# Fitting a helical minibinder to a DUF4440 surface

How does a helix hold on to a patch of strands and loops that offers mostly small or aliphatic side chains, mixed with backbone groups and a few charges? It has to cover the nonpolar surface without leaving polar atoms short of partners. That is the problem posed by our target, a DUF4440 domain-containing protein from Burkholderiales. All the structures and binding outcomes here are computed predictions rather than experimental measurements.

Target sequence: MTCPNAQHADRTAAAAASPPDALQHAEAQIRDLIEARRLAWNAQDVAGYSRLLAVEAELTSATGKTAQGRDEILRLYLAQRQGVYRTAAITATVVQRIRFVTDEVAVAEASFAMTGVHTAAGVLPLVEGLNSYLLVRRAGSWVIWSMRALPTTAIGP

Starting minibinder: MEEALRRYRELVEAGDPNAQQKAANVAVYITEREDDGELTPEQRAEFLYLAARFKEQLLRAMQ

Predicted structure:
Amino acid sequence: MTCPNAQHADRTAAAAASPPDALQHAEAQIRDLIEARRLAWNAQDVAGYSRLLAVEAELTSATGKTAQGRDEILRLYLAQRQGVYRTAAITATVVQRIRFVTDEVAVAEASFAMTGVHTAAGVLPLVEGLNSYLLVRRAGSWVIWSMRALPTTAIGP
Amino acid sequence: MEEALRRYRELVEAGDPNAQQKAANVAVYITEREDDGELTPEQRAEFLYLAARFKEQLLRAMQ
């Protein structure tokens, strides 16, 4: 047996990071995922929204309400659509940054604009905020593992 | 709740466009909790007073 080095060349090539096309494809999938969330949220497409979430996903809303797991996130969403968000629309989402922690784990930051939010002061003309996403790849597609709204005002204990 | 009302009061009293944008987020926060019955009668009275003032600011900003 006199072919000791062929495995080294293959091992070196196999150890290469994901190709640039694979990362660009993953970024496009993540941008599409975040836009799909906006569209499902606006359309009150509960099944569509559900498919975007990991079963164990976590969420913190812009008003500080929390949900643990996909089922709780959907229940919170439905409660929101019966309350202050009953006529609301997310009119814009802008992905500002995507960072890959691994080939299968990413974080993203996206700003949003919303109209139609009801308060005691009437229907607000504009509400803005930031969402931080943790996204994971599952079965060849990306899903939301966590979404946290970053407060635009500090309301602490 | 008291901290949220204090912040809302500060922002409504400031009244500039940046304060108005921030007040919108606090208004949503408090409104959800008012809908859930989490305000005392005293807190609700102050909230509604501030909401009326905020409404006037928003109407002026739309002109």

The binder has 63 residues and meets the target with helices 2 and 3. Residues numbered below 60 in what follows are the binder's, and all higher numbers are the target's. Each variant is compared with the parent sequence, the best design up to that point.

## 1. Q20Y/V26I/V28I

We begin with Q20Y/V26I/V28I, all in helix 2, and the modelled interaction gets stronger. Gln20 has no lasting contact, whereas Tyr20 lies against the target's Pro125 and Leu126 and hydrogen-bonds to the Leu126 backbone. Ile28 keeps Thr63 and Val117, trading Val84 for Leu124 and Val127. Ile26 only grazes Ile155, where valine rested on both that residue and Thr153.

Nearby, Gln21 settles against Val127 and moves its hydrogen bond from the Glu128 side chain to the backbone, while Asn25 loses its bond to that backbone. Better coverage of nonpolar surface plausibly explains the gain, though no single change can claim it. This becomes the parent sequence.

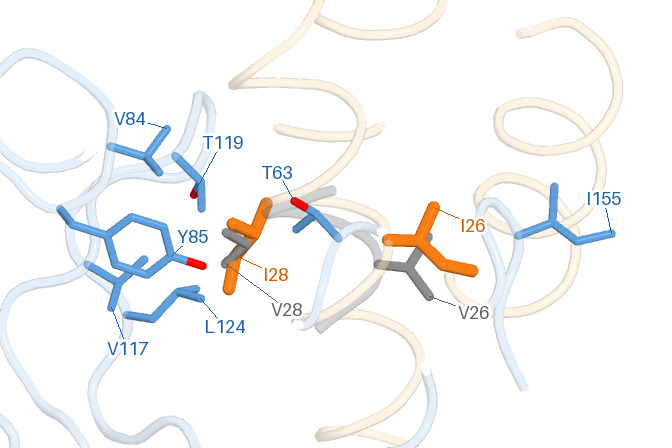
V28I and V26I near Thr63, Val117, Leu124 and Ile155, with old side chains gray, new ones orange and target residues blue. The close-ups each come from a single predicted structure, whose polar contacts are dashed; the text follows the consensus of the predictions, so the two can differ.

## 2. Y29G

With Y29G in helix 2, computed binding goes down sharply. The parent's Tyr29 rests on the target's Thr63, and the variant has no reliable bound arrangement. Glycine removes the ring and also favors helices poorly, so either effect could be responsible.

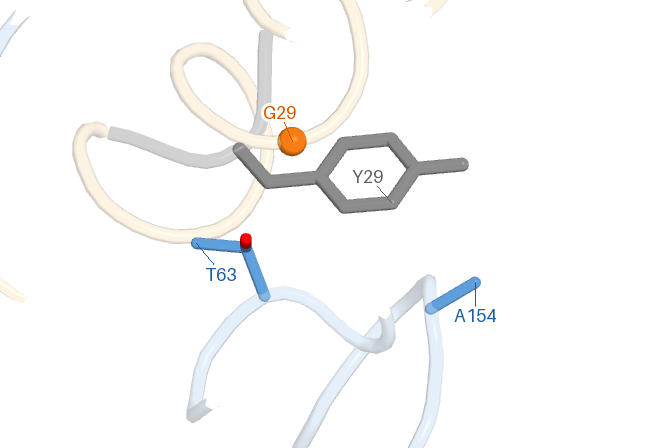
Y29G near Thr63 and Ala154, with the variant overlaid on the parent's pose.

## 3. Q21M/E42D/K55D

Next comes Q21M/E42D/K55D, spanning helices 2 and 3, and the modelled interface deteriorates badly. No trustworthy complex emerges. Methionine cannot reproduce the amide hydrogen bond from Gln21 to the target's Glu128 backbone, and aspartate lacks the long aliphatic stem with which Lys55 can lean on Ala121. Glu42 has no regular target contact, which makes the other two changes the likelier causes.

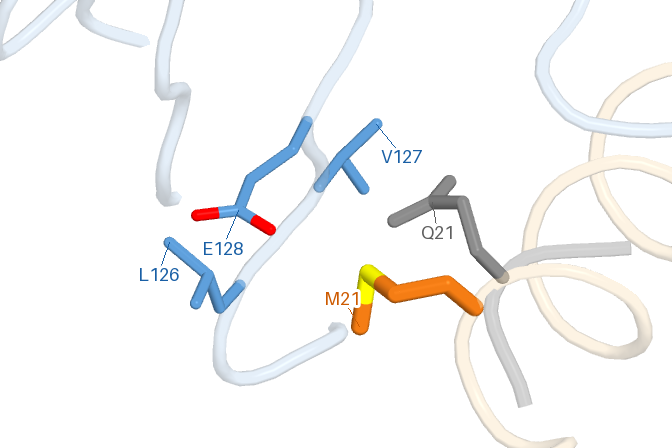
Q21M beside the target's Leu126, Val127 and Glu128.

## 4. Q21F

Q21F, alone in helix 2, makes the modelled interaction much weaker. The binder can no longer be placed with confidence. Gln21 both touches Val127 and hydrogen-bonds to the Glu128 backbone, and a phenyl ring could do only the first job. Together with the methionine variant, this suggests the position needs a polar tip.

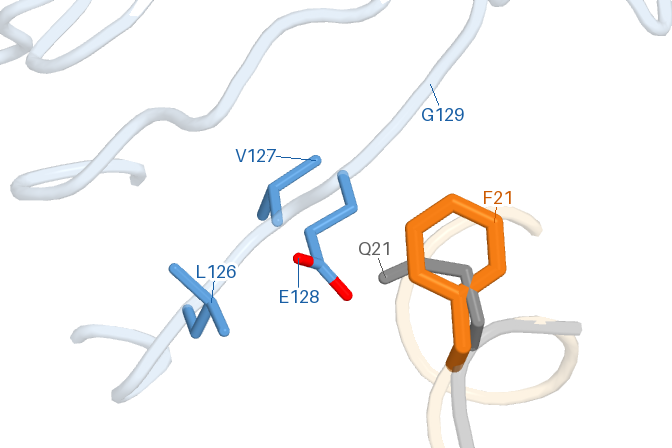
Q21F superimposed on the parent's pose, near Leu126, Val127 and Glu128.

## 5. T31I/R33E/F54K

Computed binding falls steeply for T31I/R33E/F54K, in helices 2 and 3. Its docking is uncertain, so we reason from the parent. Thr31 sits against Val84 and Thr119 and bonds to the Ala120 backbone, Arg33 bonds to the Thr63 backbone, and Phe54 covers Ala121. Isoleucine has no hydroxyl, glutamate reverses a charge, and lysine replaces a ring with a flexible cation. Any of these could matter.

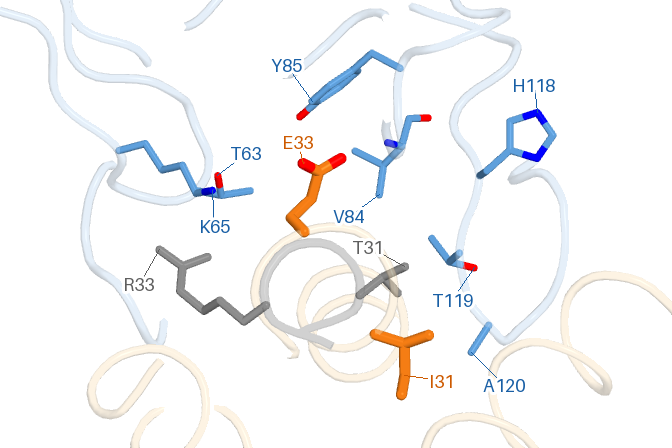
T31I and R33E on the parent's pose, with Thr63, Val84, Thr119 and Ala120.

## 6. K22I/R33H/A51E

For K22I/R33H/A51E, again in helices 2 and 3, the modelled interface deteriorates severely. No convincing binding mode remains. Ala51 nestles against the target's Ala120 and Ala121, where a larger, charged glutamate probably fits poorly. Histidine may also be too short to make Arg33's bond to the Thr63 backbone. Lys22 has no persistent contact to lose.

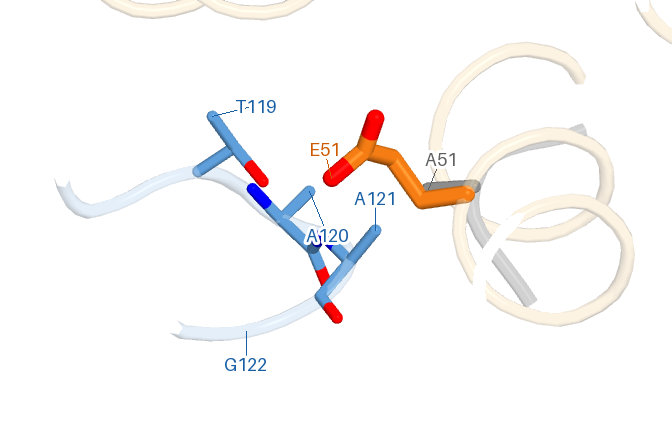
A51E near Ala120 and Ala121, shown in the parent's pose.

## 7. R7M/Y20F/F47Y

R7M/Y20F/F47Y puts one change in each helix, and the modelled interaction gets weaker. Met7 gains a contact with Ile155, and Tyr47 rests on Ala120 just as phenylalanine does. Phe20, however, retains neither the bond to the Leu126 backbone nor the packing on Pro125 and Leu126. The tyrosine hydroxyl may be what holds the ring in place, although Y20F is not tested alone.

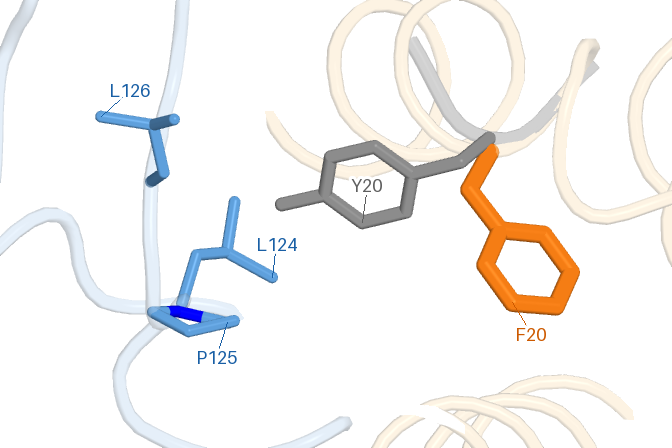
Y20F with the target's Leu124, Pro125 and Leu126.

## 8. A27R

The single change A27R, in helix 2, sends computed binding far down. Ala27 touches the target's Thr119, but the arginine variant yields no dependable complex. The neighboring loop, with Ala120, Ala121 and Leu124, is largely nonpolar and probably offers a guanidinium group little compensation for the water it would shed.

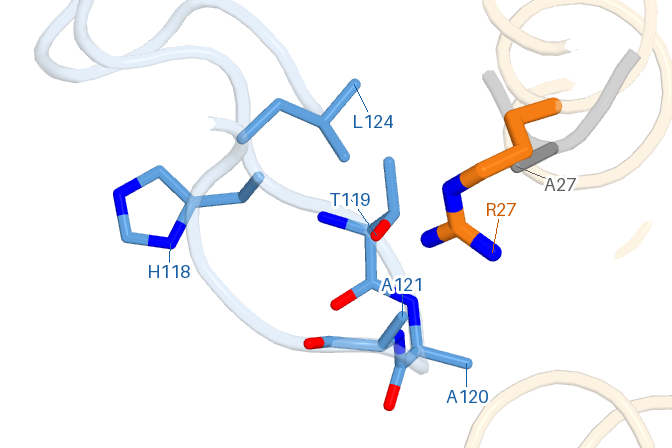
A27R placed on the parent's pose, beside Thr119, Ala121 and Leu124.

## 9. R7K/A24L/R33N

With R7K/A24L/R33N, in helices 1 and 2, the modelled interaction gets far weaker. The binder's position is left unresolved. Ala24 only brushes Leu124, yet leucine could still crowd this spot, and asparagine may fall short of the Thr63 backbone that Arg33 reaches. Arg7 has no stable target contact. We cannot separate these effects.

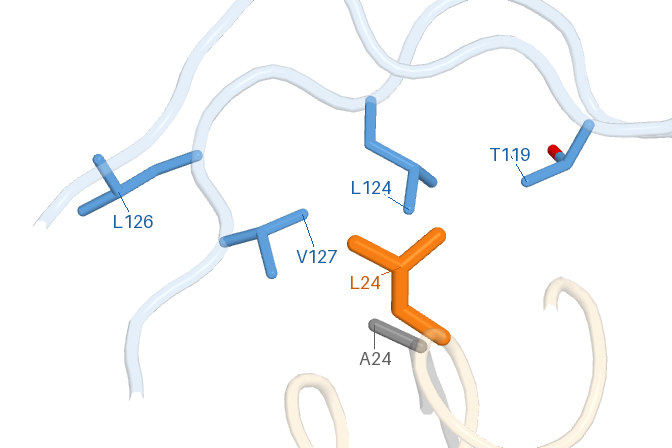
A24L overlaid on the parent's pose, near Leu124, Leu126 and Val127.

## 10. A27L

We return to helix 2 with A27L, and the modelled interface improves. Leucine keeps the contact with Thr119 and extends to Ala121, while the binder's Phe54 lets go of Ala121. Set beside the arginine result, this suggests that there is room for a larger side chain here if it is nonpolar and suitably shaped. A27L joins the parent sequence.

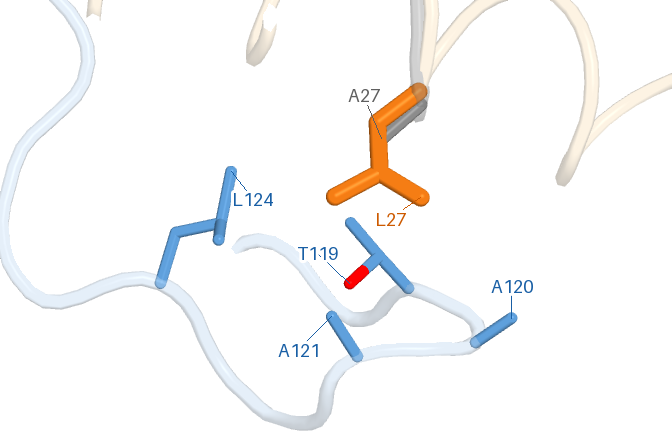
A27L against the target's Thr119, Ala120, Ala121 and Leu124.

## 11. N25S/R44K/L58E

Computed binding goes down with N25S/R44K/L58E, in helices 2 and 3. Position 25 exchanges a faint contact with Glu128 for faint ones with Pro151, Thr152 and Thr153, and position 44 stays out of the interface. Leu58 skims Leu124, whereas Glu58 presses on Pro125.

Gln21 gains a bond to the Leu126 backbone and Lys22 meets Thr153, but Tyr20 loses its own bond to Leu126. A carboxylate beside this nonpolar loop may be unsettling the tyrosine.

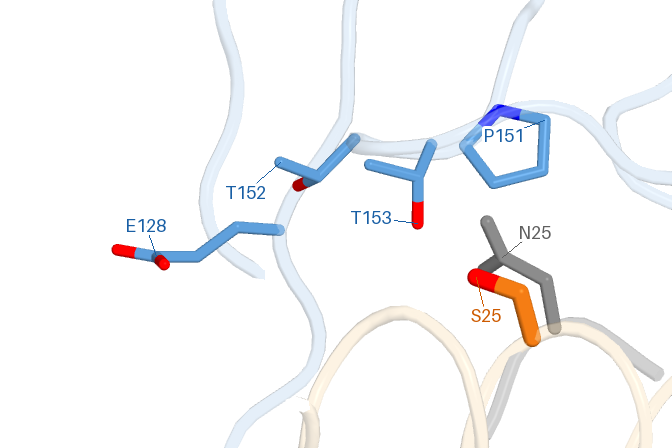
N25S near Glu128, Pro151, Thr152 and Thr153.

## 12. Q57N

Q57N shortens a helix 3 side chain by one methylene, and the modelled interaction gets weaker. Neither amide holds a contact with the target, and the only difference at the interface is that Lys22 now touches Thr153. The contacts do not explain the loss, though asparagine's lower helix propensity might.

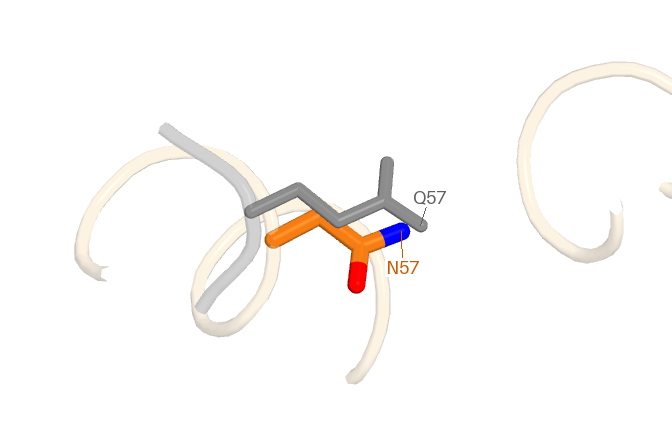
Q57N, with no target residue near enough to be drawn.

## 13. E34M/R44K/K55R

The modelled interface deteriorates greatly with E34M/R44K/K55R, in helices 2 and 3. No credible placement is found. Of the replaced residues, only Lys55 regularly touches the target, at Ala121. Arginine preserves the charge, but its broader tip may fit less well. An indirect effect of the other changes is also possible.

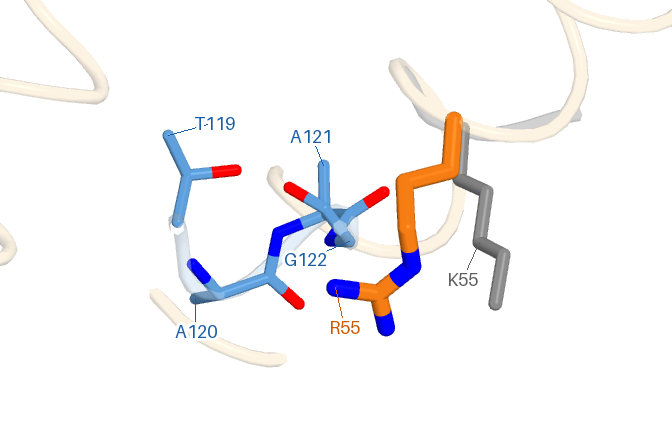
K55R laid over the parent's pose, near Ala120, Ala121 and Gly122.

## 14. A19D/N25S/A45E

Now we take A19D/N25S/A45E, in the loop before helix 2, in helix 2 and in helix 3 respectively, and computed binding goes up. None of the new side chains keeps a contact with the target, and Asn25's faint touch on Glu128 is gone. Instead, Tyr20 gains packing on Leu126, and Gln21 adds a bond to the Glu128 side chain.

The benefit seems indirect. Serine may leave Gln21 more room, or aspartate may steady the start of helix 2. Since N25S also appears in variant 11, where computed binding goes down, we cannot credit it alone. All three changes pass into the parent sequence.

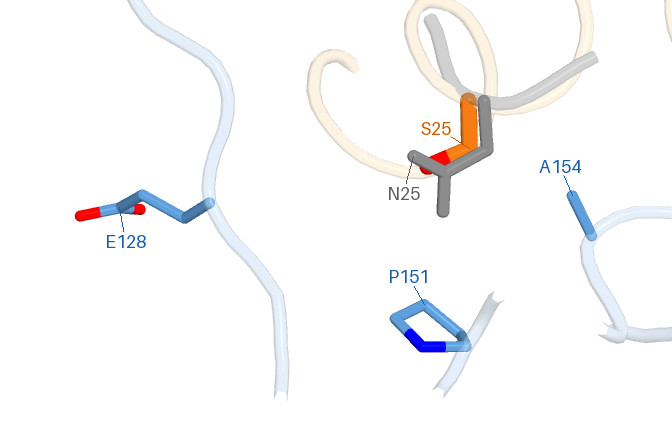
N25S with the target's Glu128, Pro151 and Ala154.

## 15. K22I/A51P/K55R

K22I/A51P/K55R, in helices 2 and 3, leaves the modelled interaction much weaker. Pro51 still meets Ala120 and Ala121, but Arg55 scarcely reaches Ala121, Leu27 loses it, and Gln21 gives up its bond to the Glu128 side chain. New contacts, from Ile22 to Thr153, Ile28 to Val84 and Glu32 to Gln80, do not compensate. Proline may distort helix 3, and K55R again accompanies a large loss.

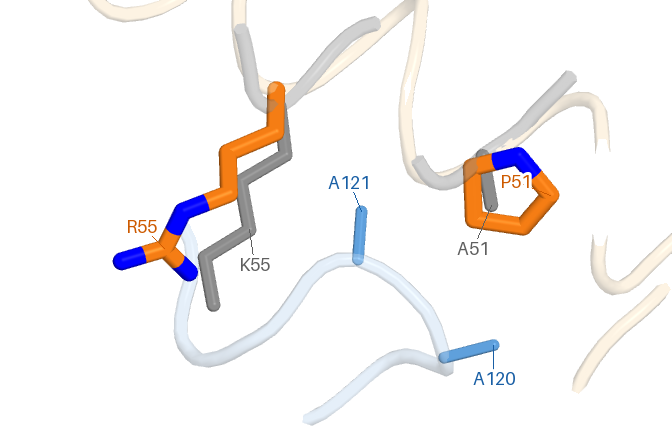
A51P and K55R beside Ala120 and Ala121.

## 16. R7H/Q21G/Y29V

With R7H/Q21G/Y29V, in helices 1 and 2, computed binding drops a long way. Gly21 loses glutamine's hold on Val127 and Glu128, merely skirting Thr153, Ala154 and Ile155. Val29 keeps Thr63 but not Ile155, and His7 loses arginine's light touch on Ile155.

Tyr20 also leaves Leu126, and Ile28 leaves Thr63. Meanwhile Ala24 meets Ile155, and Glu32 forms a salt bridge with Lys65 and a hydrogen bond with Gln80. The helix appears to shift, and its new contacts seem a poor substitute for the old.

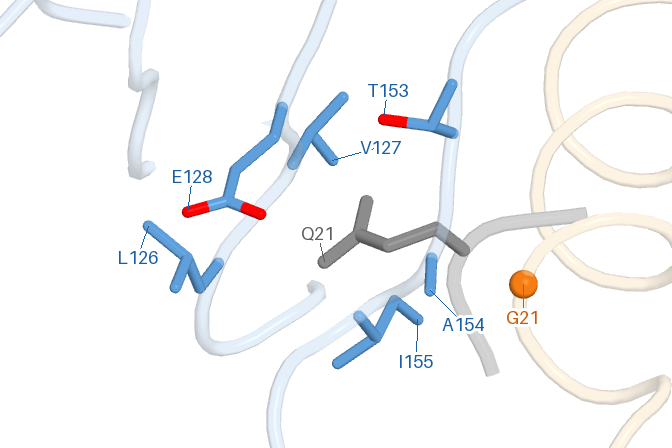
Q21G with Val127, Glu128, Thr153 and Ile155.

## 17. A24F/Y29L/T31L

A24F/Y29L/T31L changes three positions in helix 2, and the modelled interface deteriorates sharply. The complex cannot be modelled reliably. Phenylalanine adds bulk beside Leu124, Leu29 may not span Thr63 and Ile155 as tyrosine does, and Leu31 lacks threonine's hydroxyl for bonding to the Ala120 backbone. Hydrophobic side chains alone seem insufficient here.

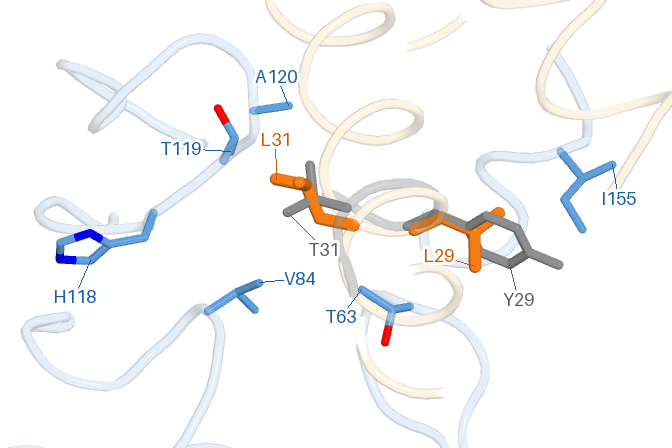
T31L and Y29L on the parent's pose, near Thr63, Val84, Ala120 and Ile155.

## What this target asks of a binder

The best design is variant 14, which carries A19D/Q20Y/N25S/V26I/A27L/V28I/A45E. Its interface is confidently modelled, and its predicted binding is far stronger than that of the starting design.

Final sequence: MEEALRRYRELVEAGDPNDYQKAASILIYITEREDDGELTPEQREEFLYLAARFKEQLLRAMQ

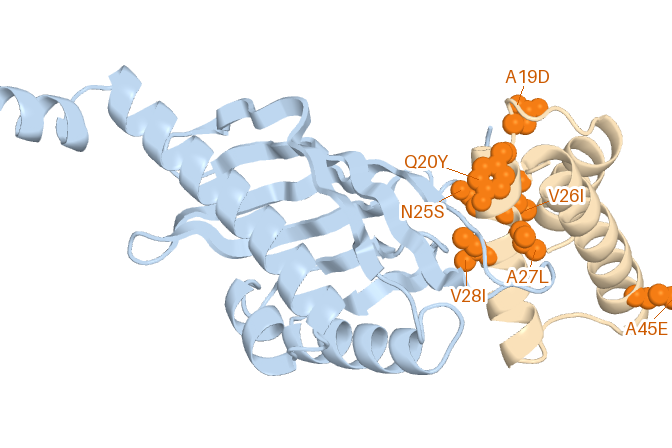
The whole final complex, with the target pale blue, the binder pale orange and side chains that differ from the start as orange spheres.

The predictions favor a nonpolar center on binder helix 2. Leu27 covers the target's Thr119, Ala121 and Leu124, and Ile28 covers Thr63, Val117, Leu124 and Val127. Ile26 rests on Ala154, while the Tyr29 ring spans Thr63 and Ile155.

Around that center, they favor side chains that hydrogen-bond, especially to the target's backbone: Tyr20 to Leu126, Gln21 to Glu128, Thr31 to Ala120 and Arg33 to Thr63. Glu32 also bonds to Thr63, and Asp36 pairs with Lys65. On helix 3, Phe47, the small Ala51 and Lys55 lie against Ala120 and Ala121.

The clearest things to avoid, each tested alone, are phenylalanine at 21, arginine at 27, glycine at 29 and, less severely, asparagine at 57. Combined changes also caution against bulk at 24, proline or glutamate at 51, removing the hydroxyl at 20 or 31, and replacing Arg33 or Lys55. Overall, the models favor filling nonpolar space while keeping the hydrogen bonds around it.